# Minibinder variants against the head-to-tail stopper

Target, the head-to-tail stopper: MNLMTEPIGLKTRGAPVDGEFDDYGNQVYGSDIVSVRYGWYEPRSSGEDTSAKDQQVYGYWVVLPLDAPIAGADAVVLFGTVGDDGQMVGGEHYKVVGQPGRQPAGFLVPGFIKAAVERVTG

Starting binder: SLKVLEELAVEEVRKAGREDLVEAVRKGFDRIIDYGEKENYSRFFMLNHLDKVVERVVNIARKGEPIEKVEEVQRKAYEEVEEAVEKLKSH

Predicted starting complex, target first:
């Protein structure tokens, strides 16, 4: 039985394109890869955020398996769908806030990563 | 769903030979889980809370202790969630 049933995207830069450099000499990379791991997420509450009625700035707590490659991810993607190749399609992009935590296994609950994520808003 | 943890608890209770506890275990955990879901309380905290309660219930089963101990543990666990939910509402 698995409590981690929600697809969560972990976005990374694609592989470097051999011999391809932009006008400034920077390496050109392939398309972003959005790998999927299964976990869950819930809204993060903030007293200051709840007082701003015209701003819907929400963050999330995201729970992932301990082996999820979150350290290498440029973004966490929520609300997307799993495509035919197993990657996430669509969704909303979030940045990891602070250092992800690692919770050890309990009695029946496996260990997991817990990360705070937020959308970047103006 | 958090009911997965309830099913795992029932399985452990049965492995301990305590079929007599199964209905009480289900009713007690259903009540706690349904309340937490009704109040939209954090699944992260509910998961950690329930894991500890399951451990206590399974230990009661393994030690051959009476059903009243299971009911007491689950009642206290329910009250702890209720108190936590009320604290959020009063801020």
């Amino acid at each position: 039985m698995n409590l981690m049933t929600e697809p969560i995207g972990l976005k990374t830069r694609g592989a470097p394109v051999d011999g391809e450099f932009d006008d400034y000499g920077n390496q050109v990379y392939g398309s972003d890869i959005v790998s999927v791991r299964y976990g869950w997420y819930e809204p993060r509450s903030s007293g200051e955020d709840t007082s701003a009625k015209d701003q819907q700035v929400y963050g999330y707590w995201v729970v992932l398996p301990l082996d999820a490659p979150i350290a290498g991810a440029d973004a966490v993607v929520l609300f997307g769908t799993v495509g035919d190749d197993g990657q996430m399609v669509g969704g909303e992009h979030y940045k990891v806030v602070g250092q992800p935590g690692r919770q050890p296994a309990g009695f029946l609950v496996p260990g997991f990563i817990k990360a705070a994520v937020e959308r970047v808003t103006g | 769903s958090l009911k997965v943890l309830e099913e795992l608890a029932v399985e452990e209770v049965r492995k301990a030979g305590r079929e007599d506890l199964v209905e009480a275990v289900r009713k007690g955990f259903d009540r706690i889980i349904d309340y937490g879901e009704k109040e939209n309380y954090s699944r992260f905290f509910m998961l950690n809370h329930l894991d500890k309660v399951v451990e206590r219930v399974v230990n009661i089963a393994r030690k051959g202790e009476p059903i009243e101990k299971v009911e007491e543990v689950q009642r206290k666990a329910y009250e702890e969630v209720e108190e936590a939910v009320e604290k959020l509402k009063s801020h």

All structures and binding outcomes here were predicted by computer, and none was measured.

## Helix 3 and its neighbors

Glu55Phe was predicted to rank below the starting design. Binder Glu55, on helix 3, had rested against Phe107 in a target loop. Pairing two aromatic rings can be favorable, but this variant could not be placed reliably on the target, so its contacts offered no explanation. The starting sequence remained the working design.

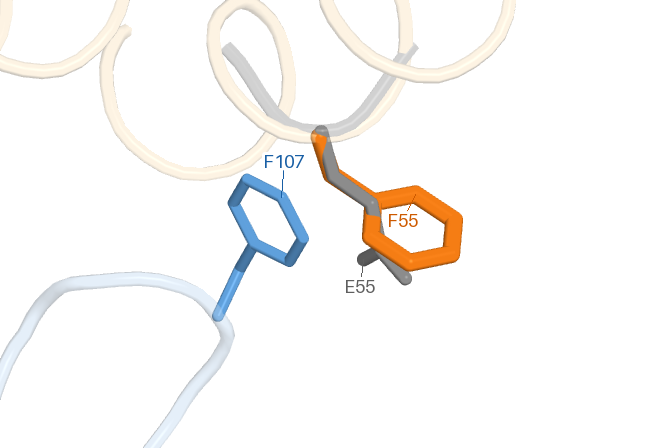
Glu55Phe overlaid on the earlier design's pose beside target Phe107, with the old side chain gray, the new one orange and target residues blue. These views use one predicted model apiece and draw its polar contacts as dashes; the description keeps to bonds found in a majority of the models.

For Phe44Leu, the predicted call was far better. Binder Phe44, early in helix 3, had touched target Trp40, Gln103, Phe112 and Lys114, all on strands. Leucine gave up Gln103, added packing against target Glu42 and Val63, and kept the backbone hydrogen bond to Glu42. The smaller, branched side chain probably fitted this surface better than a rigid ring. Phe44Leu was carried forward into the working design.

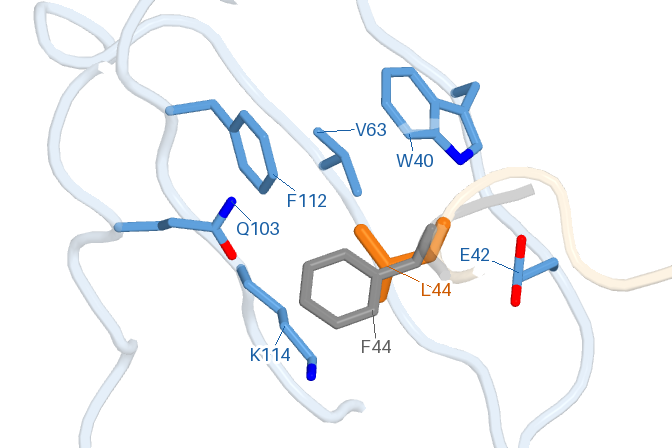
Phe44Leu among target Trp40, Glu42, Val63, Gln103, Phe112 and Lys114.

Modelled with the target, Arg43Glu seemed a weaker binder than the new working design. Binder Arg43, also on helix 3, had lain against target Trp40. Glutamate kept the backbone hydrogen bond to target Glu42, but lost the tryptophan contact and brought a negative charge close to that acidic residue. Lost packing and repulsion may both have contributed, despite a new contact between binder Leu8 and target Leu108.

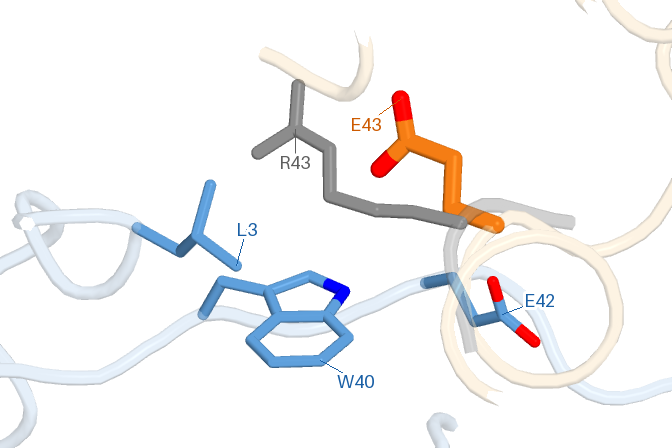
Arg43Glu near target Leu3, Trp40 and Glu42.

The prediction placed Arg43Tyr below the working design. Tyrosine preserved both the packing against target Trp40 and the backbone bond to target Glu42, and binder Leu8 again reached target Leu108. However, binder Leu5, Leu44 and Leu47 lost touch with target Val109, Phe112 and Trp40, respectively. Making room for the ring seems to have disturbed the surrounding fit.

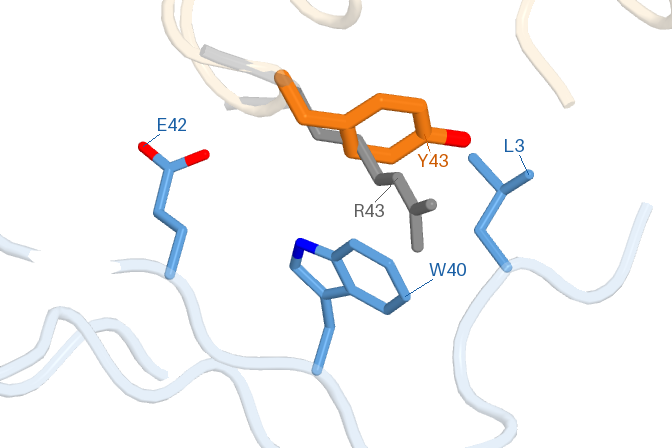
Arg43Tyr alongside target Leu3, Trp40 and Glu42.

On Glu55Arg, the computed call was worse. Arginine leaned on target Phe107 as glutamate had, so the contacts did not explain the drop. Since both an aromatic and a basic replacement had fared worse, the acidic side chain may have offered something beyond simple packing.

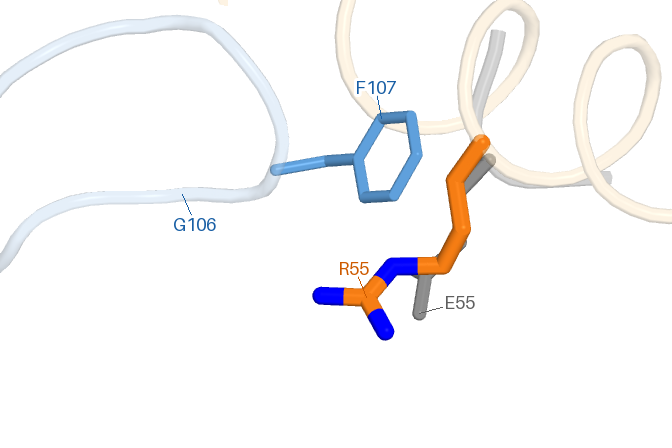
Glu55Arg beside target Gly106 and Phe107.

The Leu2Glu variant looked like a weaker binder in the modelled complex. Binder Leu2, at the beginning of helix 1, had only grazed target Leu3, and glutamate made no consistent contact with the target. The contact between binder Leu8 and target Leu108 appeared here too. Losing a little nonpolar surface at the edge may have mattered, though so faint a contact is thin evidence.

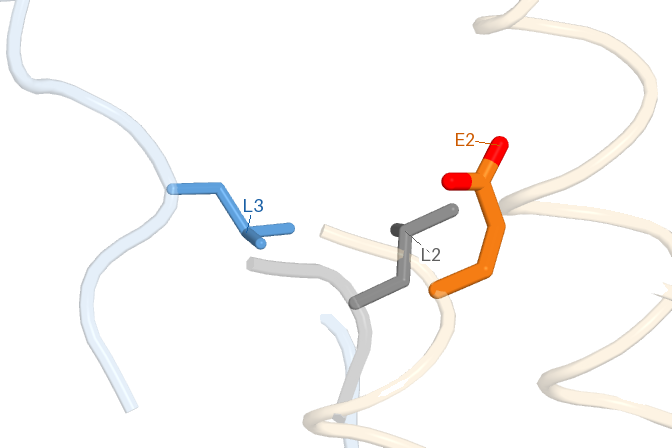
Leu2Glu shown with target Leu3.

## Positions facing the target's strands and loops

Leu44Ile + Asn48Glu came out below the working design in the prediction. Isoleucine reached target Trp61, but lost target Phe112 and the backbone hydrogen bond to target Glu42. One helical turn along, binder Asn48 had hydrogen-bonded to target Gln103, whereas glutamate lay against Phe112. Either missing bond could have been costly, and the paired substitutions did not show which mattered more.

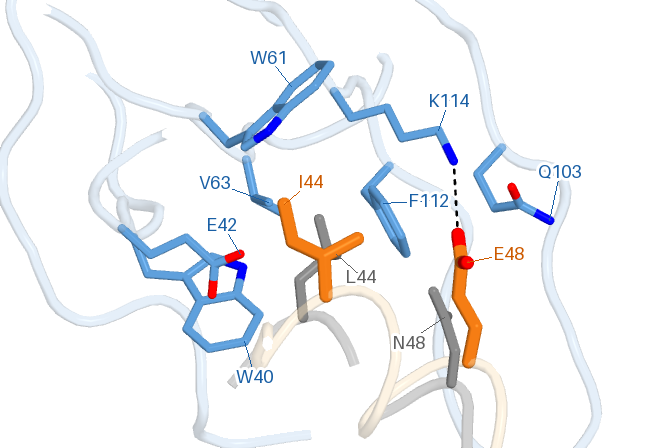
Leu44Ile + Asn48Glu among target Trp40, Glu42, Trp61, Val63, Gln103, Phe112 and Lys114.

For Arg43His, the predicted verdict was worse. Histidine retained the backbone bond to target Glu42 but no longer touched target Trp40, while binder Leu8 picked up target Leu108. Taken with the glutamate and tyrosine results, this suggested that arginine's long, flexible, positively charged side chain suited a spot beside an aromatic ring and an acid.

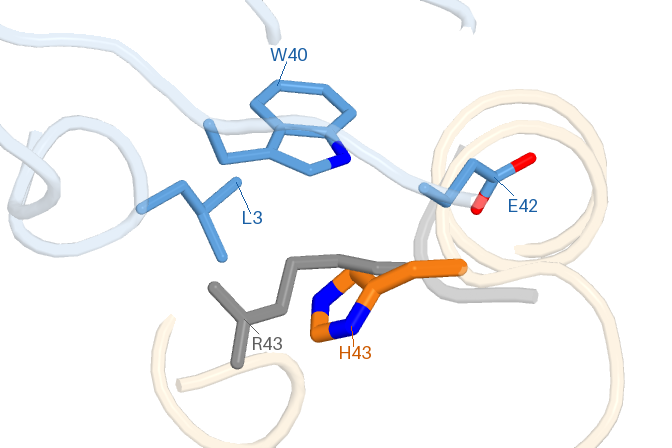
Arg43His next to target Leu3, Trp40 and Glu42.

In the model, Ser42Asn + Val54Met appeared to bind more weakly. Binder Ser42 sat in the loop before helix 3, and asparagine preserved its hydrogen bond to target Glu42. On helix 3, methionine touched target Phe107 and Leu108 as valine had. Elsewhere, binder Val4 gained target Leu3 and binder Glu12 gained Leu108, while binder Leu5 lost target Val109. These shifts hinted at a changed fit without implicating either substitution in particular.

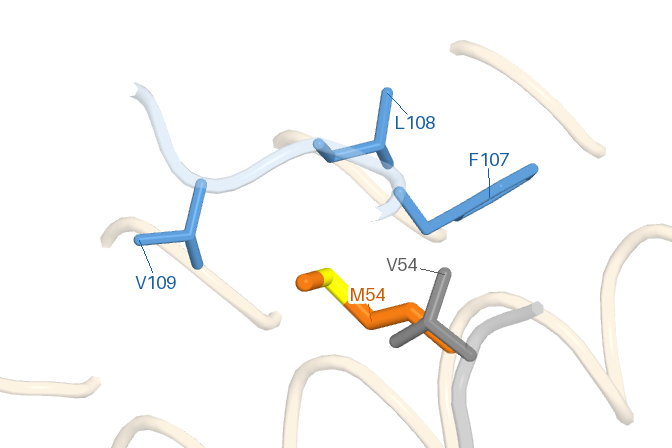
Val54Met beside target Phe107, Leu108 and Val109.

The prediction put Ser42Tyr + Asn48Ser far below the working design. The original binder residues had made hydrogen bonds to target Glu42 and Gln103, respectively, and the variant had no dependable binding arrangement. A bulky ring at one position and a shorter side chain at the other could have disrupted those bonds, but that remained an inference.

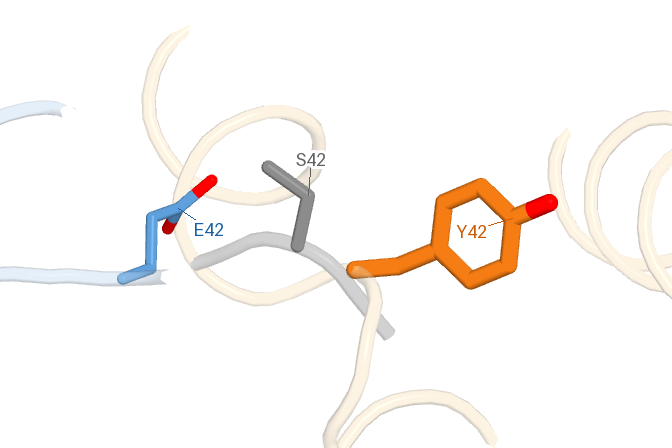
Ser42Tyr overlaid on the earlier design's pose, with target Glu42.

## Around the target's Phe107 loop and Trp40

On Asp51Gln + Val58Ala, the computed call was far worse. Binder Asp51, on helix 3, had nestled against target Gly106, Phe107 and Val109 while hydrogen-bonding to the backbone of Phe107, Leu108 and Val109. Binder Val58, two turns along, had also touched Phe107. The variant gave no trustworthy pose. A short carboxylate is well suited to gathering a loop's backbone NH groups, which the longer, neutral glutamine may have failed to do, though trimming valine could also have hurt.

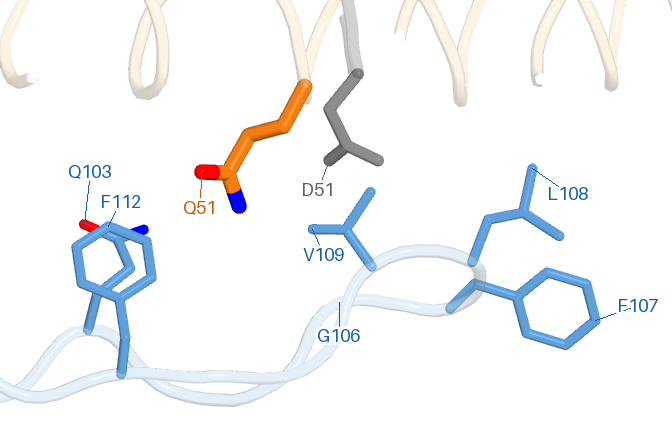
Asp51Gln with target Gln103, Gly106, Phe107, Leu108, Val109 and Phe112.

Modelled with the target, Asp51Pro + Glu55Thr seemed a far weaker binder. Both original residues had engaged the target's Phe107 loop, and the variant's placement was too uncertain to yield contacts. Proline cannot reproduce aspartate's side-chain hydrogen bonds and tends to distort helices, while threonine is a poorer helix former than glutamate. Any of these effects could have contributed.

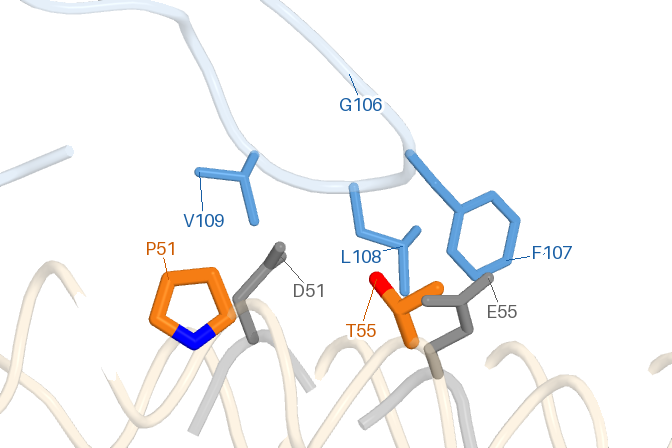
Asp51Pro + Glu55Thr with target Gly106, Phe107, Leu108 and Val109.

Leu44Glu was predicted to fall far below the working design. Glutamate formed a salt bridge with target Lys114 and still touched target Trp40 and Phe112, and binder Leu8 gained target Leu108. But the packing against target Glu42 and Val63 disappeared, along with the backbone bond to Glu42. The salt bridge apparently could not repay those losses and the cost of putting a charge in largely nonpolar surroundings.

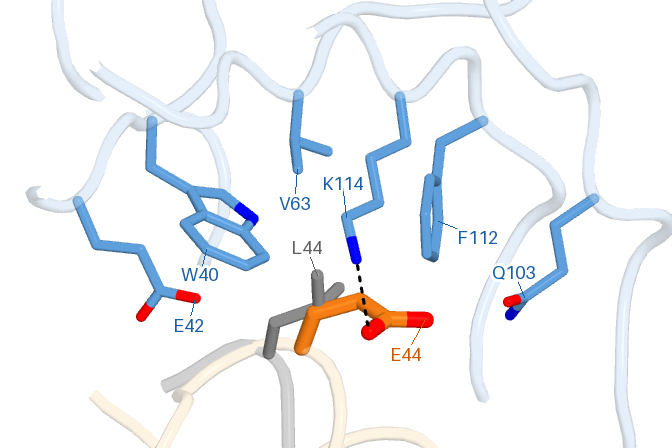
Leu44Glu among target Trp40, Glu42, Val63, Gln103, Phe112 and Lys114.

For Val58Gln, the predicted call was far worse. Glutamine still met target Phe107, while binder Leu8 gained target Leu108 and binder Leu5 lost target Val109. Those modest changes hardly accounted for so large a drop. One plausible reading is that the phenyl ring needed a compact hydrophobic partner, a role that a polar amide fills poorly.

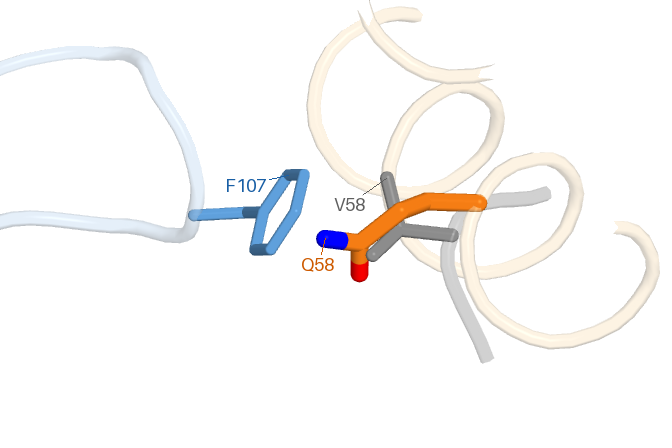
Val58Gln beside target Phe107.

The Leu47Tyr variant looked a much weaker binder when modelled. Binder Leu47, on helix 3, had sat among target Leu3, Trp40 and Val109. Tyrosine kept those partners and added target Met1 and Phe112, and binder Leu8 reached target Leu108. Touching more residues need not mean fitting them better, and the large ring with its polar hydroxyl probably crowded this hydrophobic site.

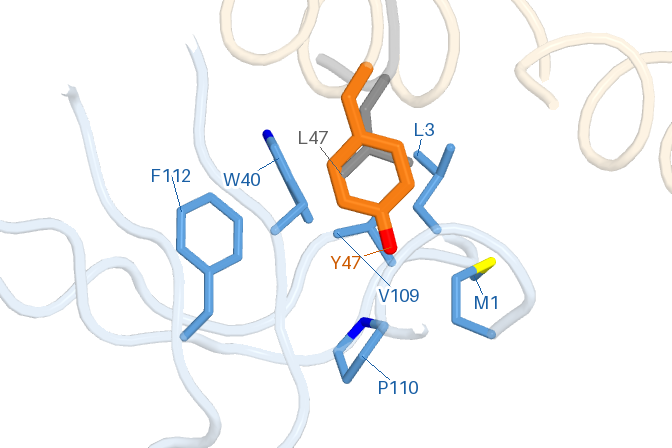
Leu47Tyr among target Met1, Leu3, Trp40, Val109, Pro110 and Phe112.

## Target Phe112 and the adjoining loop

The prediction ranked Leu44Tyr below the working design. Tyrosine made a hydrogen bond to target Gln103 and stayed against target Phe112 and Lys114, with binder Leu8 again meeting target Leu108. It lost leucine's packing with target Trp40, Glu42 and Val63, as well as the backbone bond. As with the original phenylalanine, an aromatic ring seemed a poorer shape for this position.

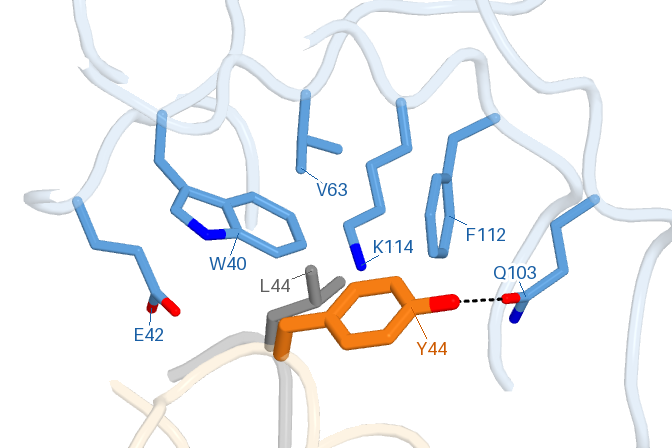
Leu44Tyr with target Trp40, Glu42, Val63, Gln103, Phe112 and Lys114.

On Leu47Tyr + Asn48Leu, the computed verdict was far worse. Tyrosine again extended to target Met1 and Phe112, and leucine exchanged the hydrogen bond to target Gln103 for packing against Gln103 and Phe112. Binder Leu8 gained target Leu108, and binder Leu5 lost target Val109. Leu47Tyr had already caused a large predicted drop alone, so the pair showed only that Asn48Leu did not rescue it.

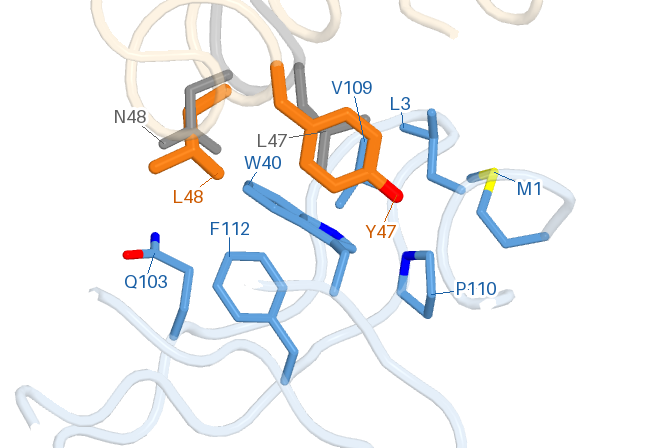
Leu47Tyr + Asn48Leu among target Met1, Leu3, Trp40, Gln103, Val109 and Phe112.

Modelled in the complex, Ala9Glu + Asp51Gln seemed a far weaker binder. Binder Ala9, on helix 1, had only brushed target Leu108, whereas binder Asp51 had held the backbone of that loop through hydrogen bonds. Like the other variants lacking Asp51, this one could not be positioned on the target with any certainty. That pattern pointed to the aspartate, but it was never replaced alone, and a new charge beside Leu108 may also have hurt.

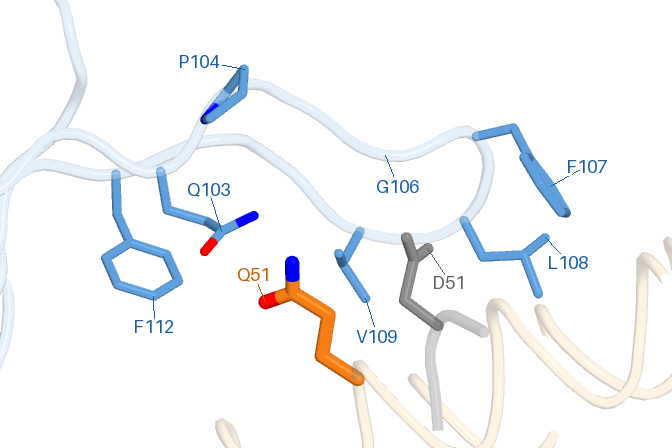
Asp51Gln with target Gln103, Pro104, Gly106, Phe107, Leu108, Val109 and Phe112.

The prediction placed Leu47Val + Val54Ala above the working design. Both smaller side chains kept their target partners: Leu3, Trp40 and Val109 for binder Val47, and Phe107 and Leu108 for binder Ala54. In addition, binder Leu5 reached target Leu3, binder Arg43 hydrogen-bonded to that residue's backbone, and binder Leu8 met target Leu108. Less bulk may have let the binder settle closer, though neither substitution was tested alone. The Leu8 contact had appeared in many poorer variants, so it was unlikely to explain the gain by itself. Both substitutions were carried forward.

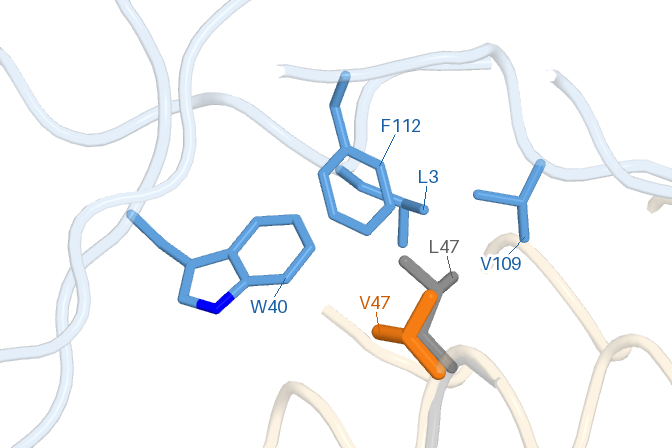
Leu47Val among target Leu3, Trp40, Val109 and Phe112.

## The whole interface

The best design overall carried Phe44Leu + Leu47Val + Val54Ala. It was predicted to rank far above the starting binder, and its interface was modelled with confidence.

Final binder: SLKVLEELAVEEVRKAGREDLVEAVRKGFDRIIDYGEKENYSRLFMVNHLDKVAERVVNIARKGEPIEKVEEVQRKAYEEVEEAVEKLKSH

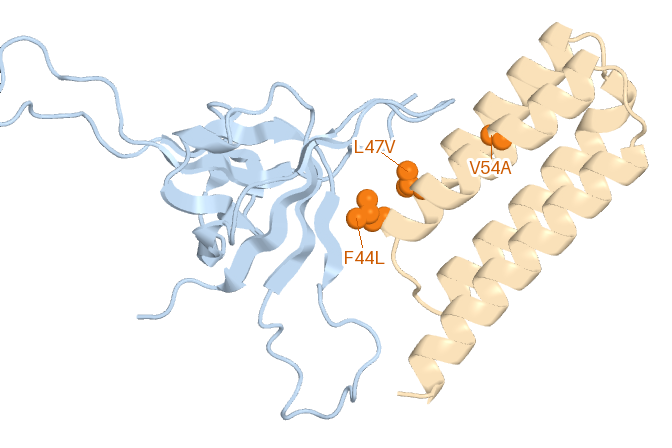
The whole final complex, with the target pale blue, the binder pale orange and the side chains that differ from the start as orange spheres.

The predictions favored an interface carried by helix 3, with nonpolar side chains of modest size. That meant leucine at binder position 44, against target Phe112 and Lys114; valine at 47, among target Leu3, Trp40 and Val109; and alanine at 54 and valine at 58, against target Phe107. The choices at 47 and 54 were supported only as a pair. From helix 1, binder Val4, Leu5 and Leu8 added hydrophobic contacts with target Met1, Leu3, Leu108 and Val109.

Around that packing, the predictions favored keeping the polar residues. Binder Asp51 bonded to the backbone of target residues 107 to 109, binder Asn48 to target Gln103, and binder Ser42 to target Glu42, although these positions were only ever changed in pairs. Binder Arg43 lay on target Trp40, bonded to the backbone of target Leu3 and formed a salt bridge with target Glu6, while the backbone of binder residues 43 and 44 also held Glu42. Glutamate remained the preferred residue at binder position 55, for reasons the contacts did not reveal.

The predictions argued against aromatic rings at binder positions 43, 44, 47 and 55, a negative charge at 2, 43 or 44, and a polar amide at 58. On this target, they favored a compact fit that preserved the hydrogen bonds over larger side chains that simply touched more residues.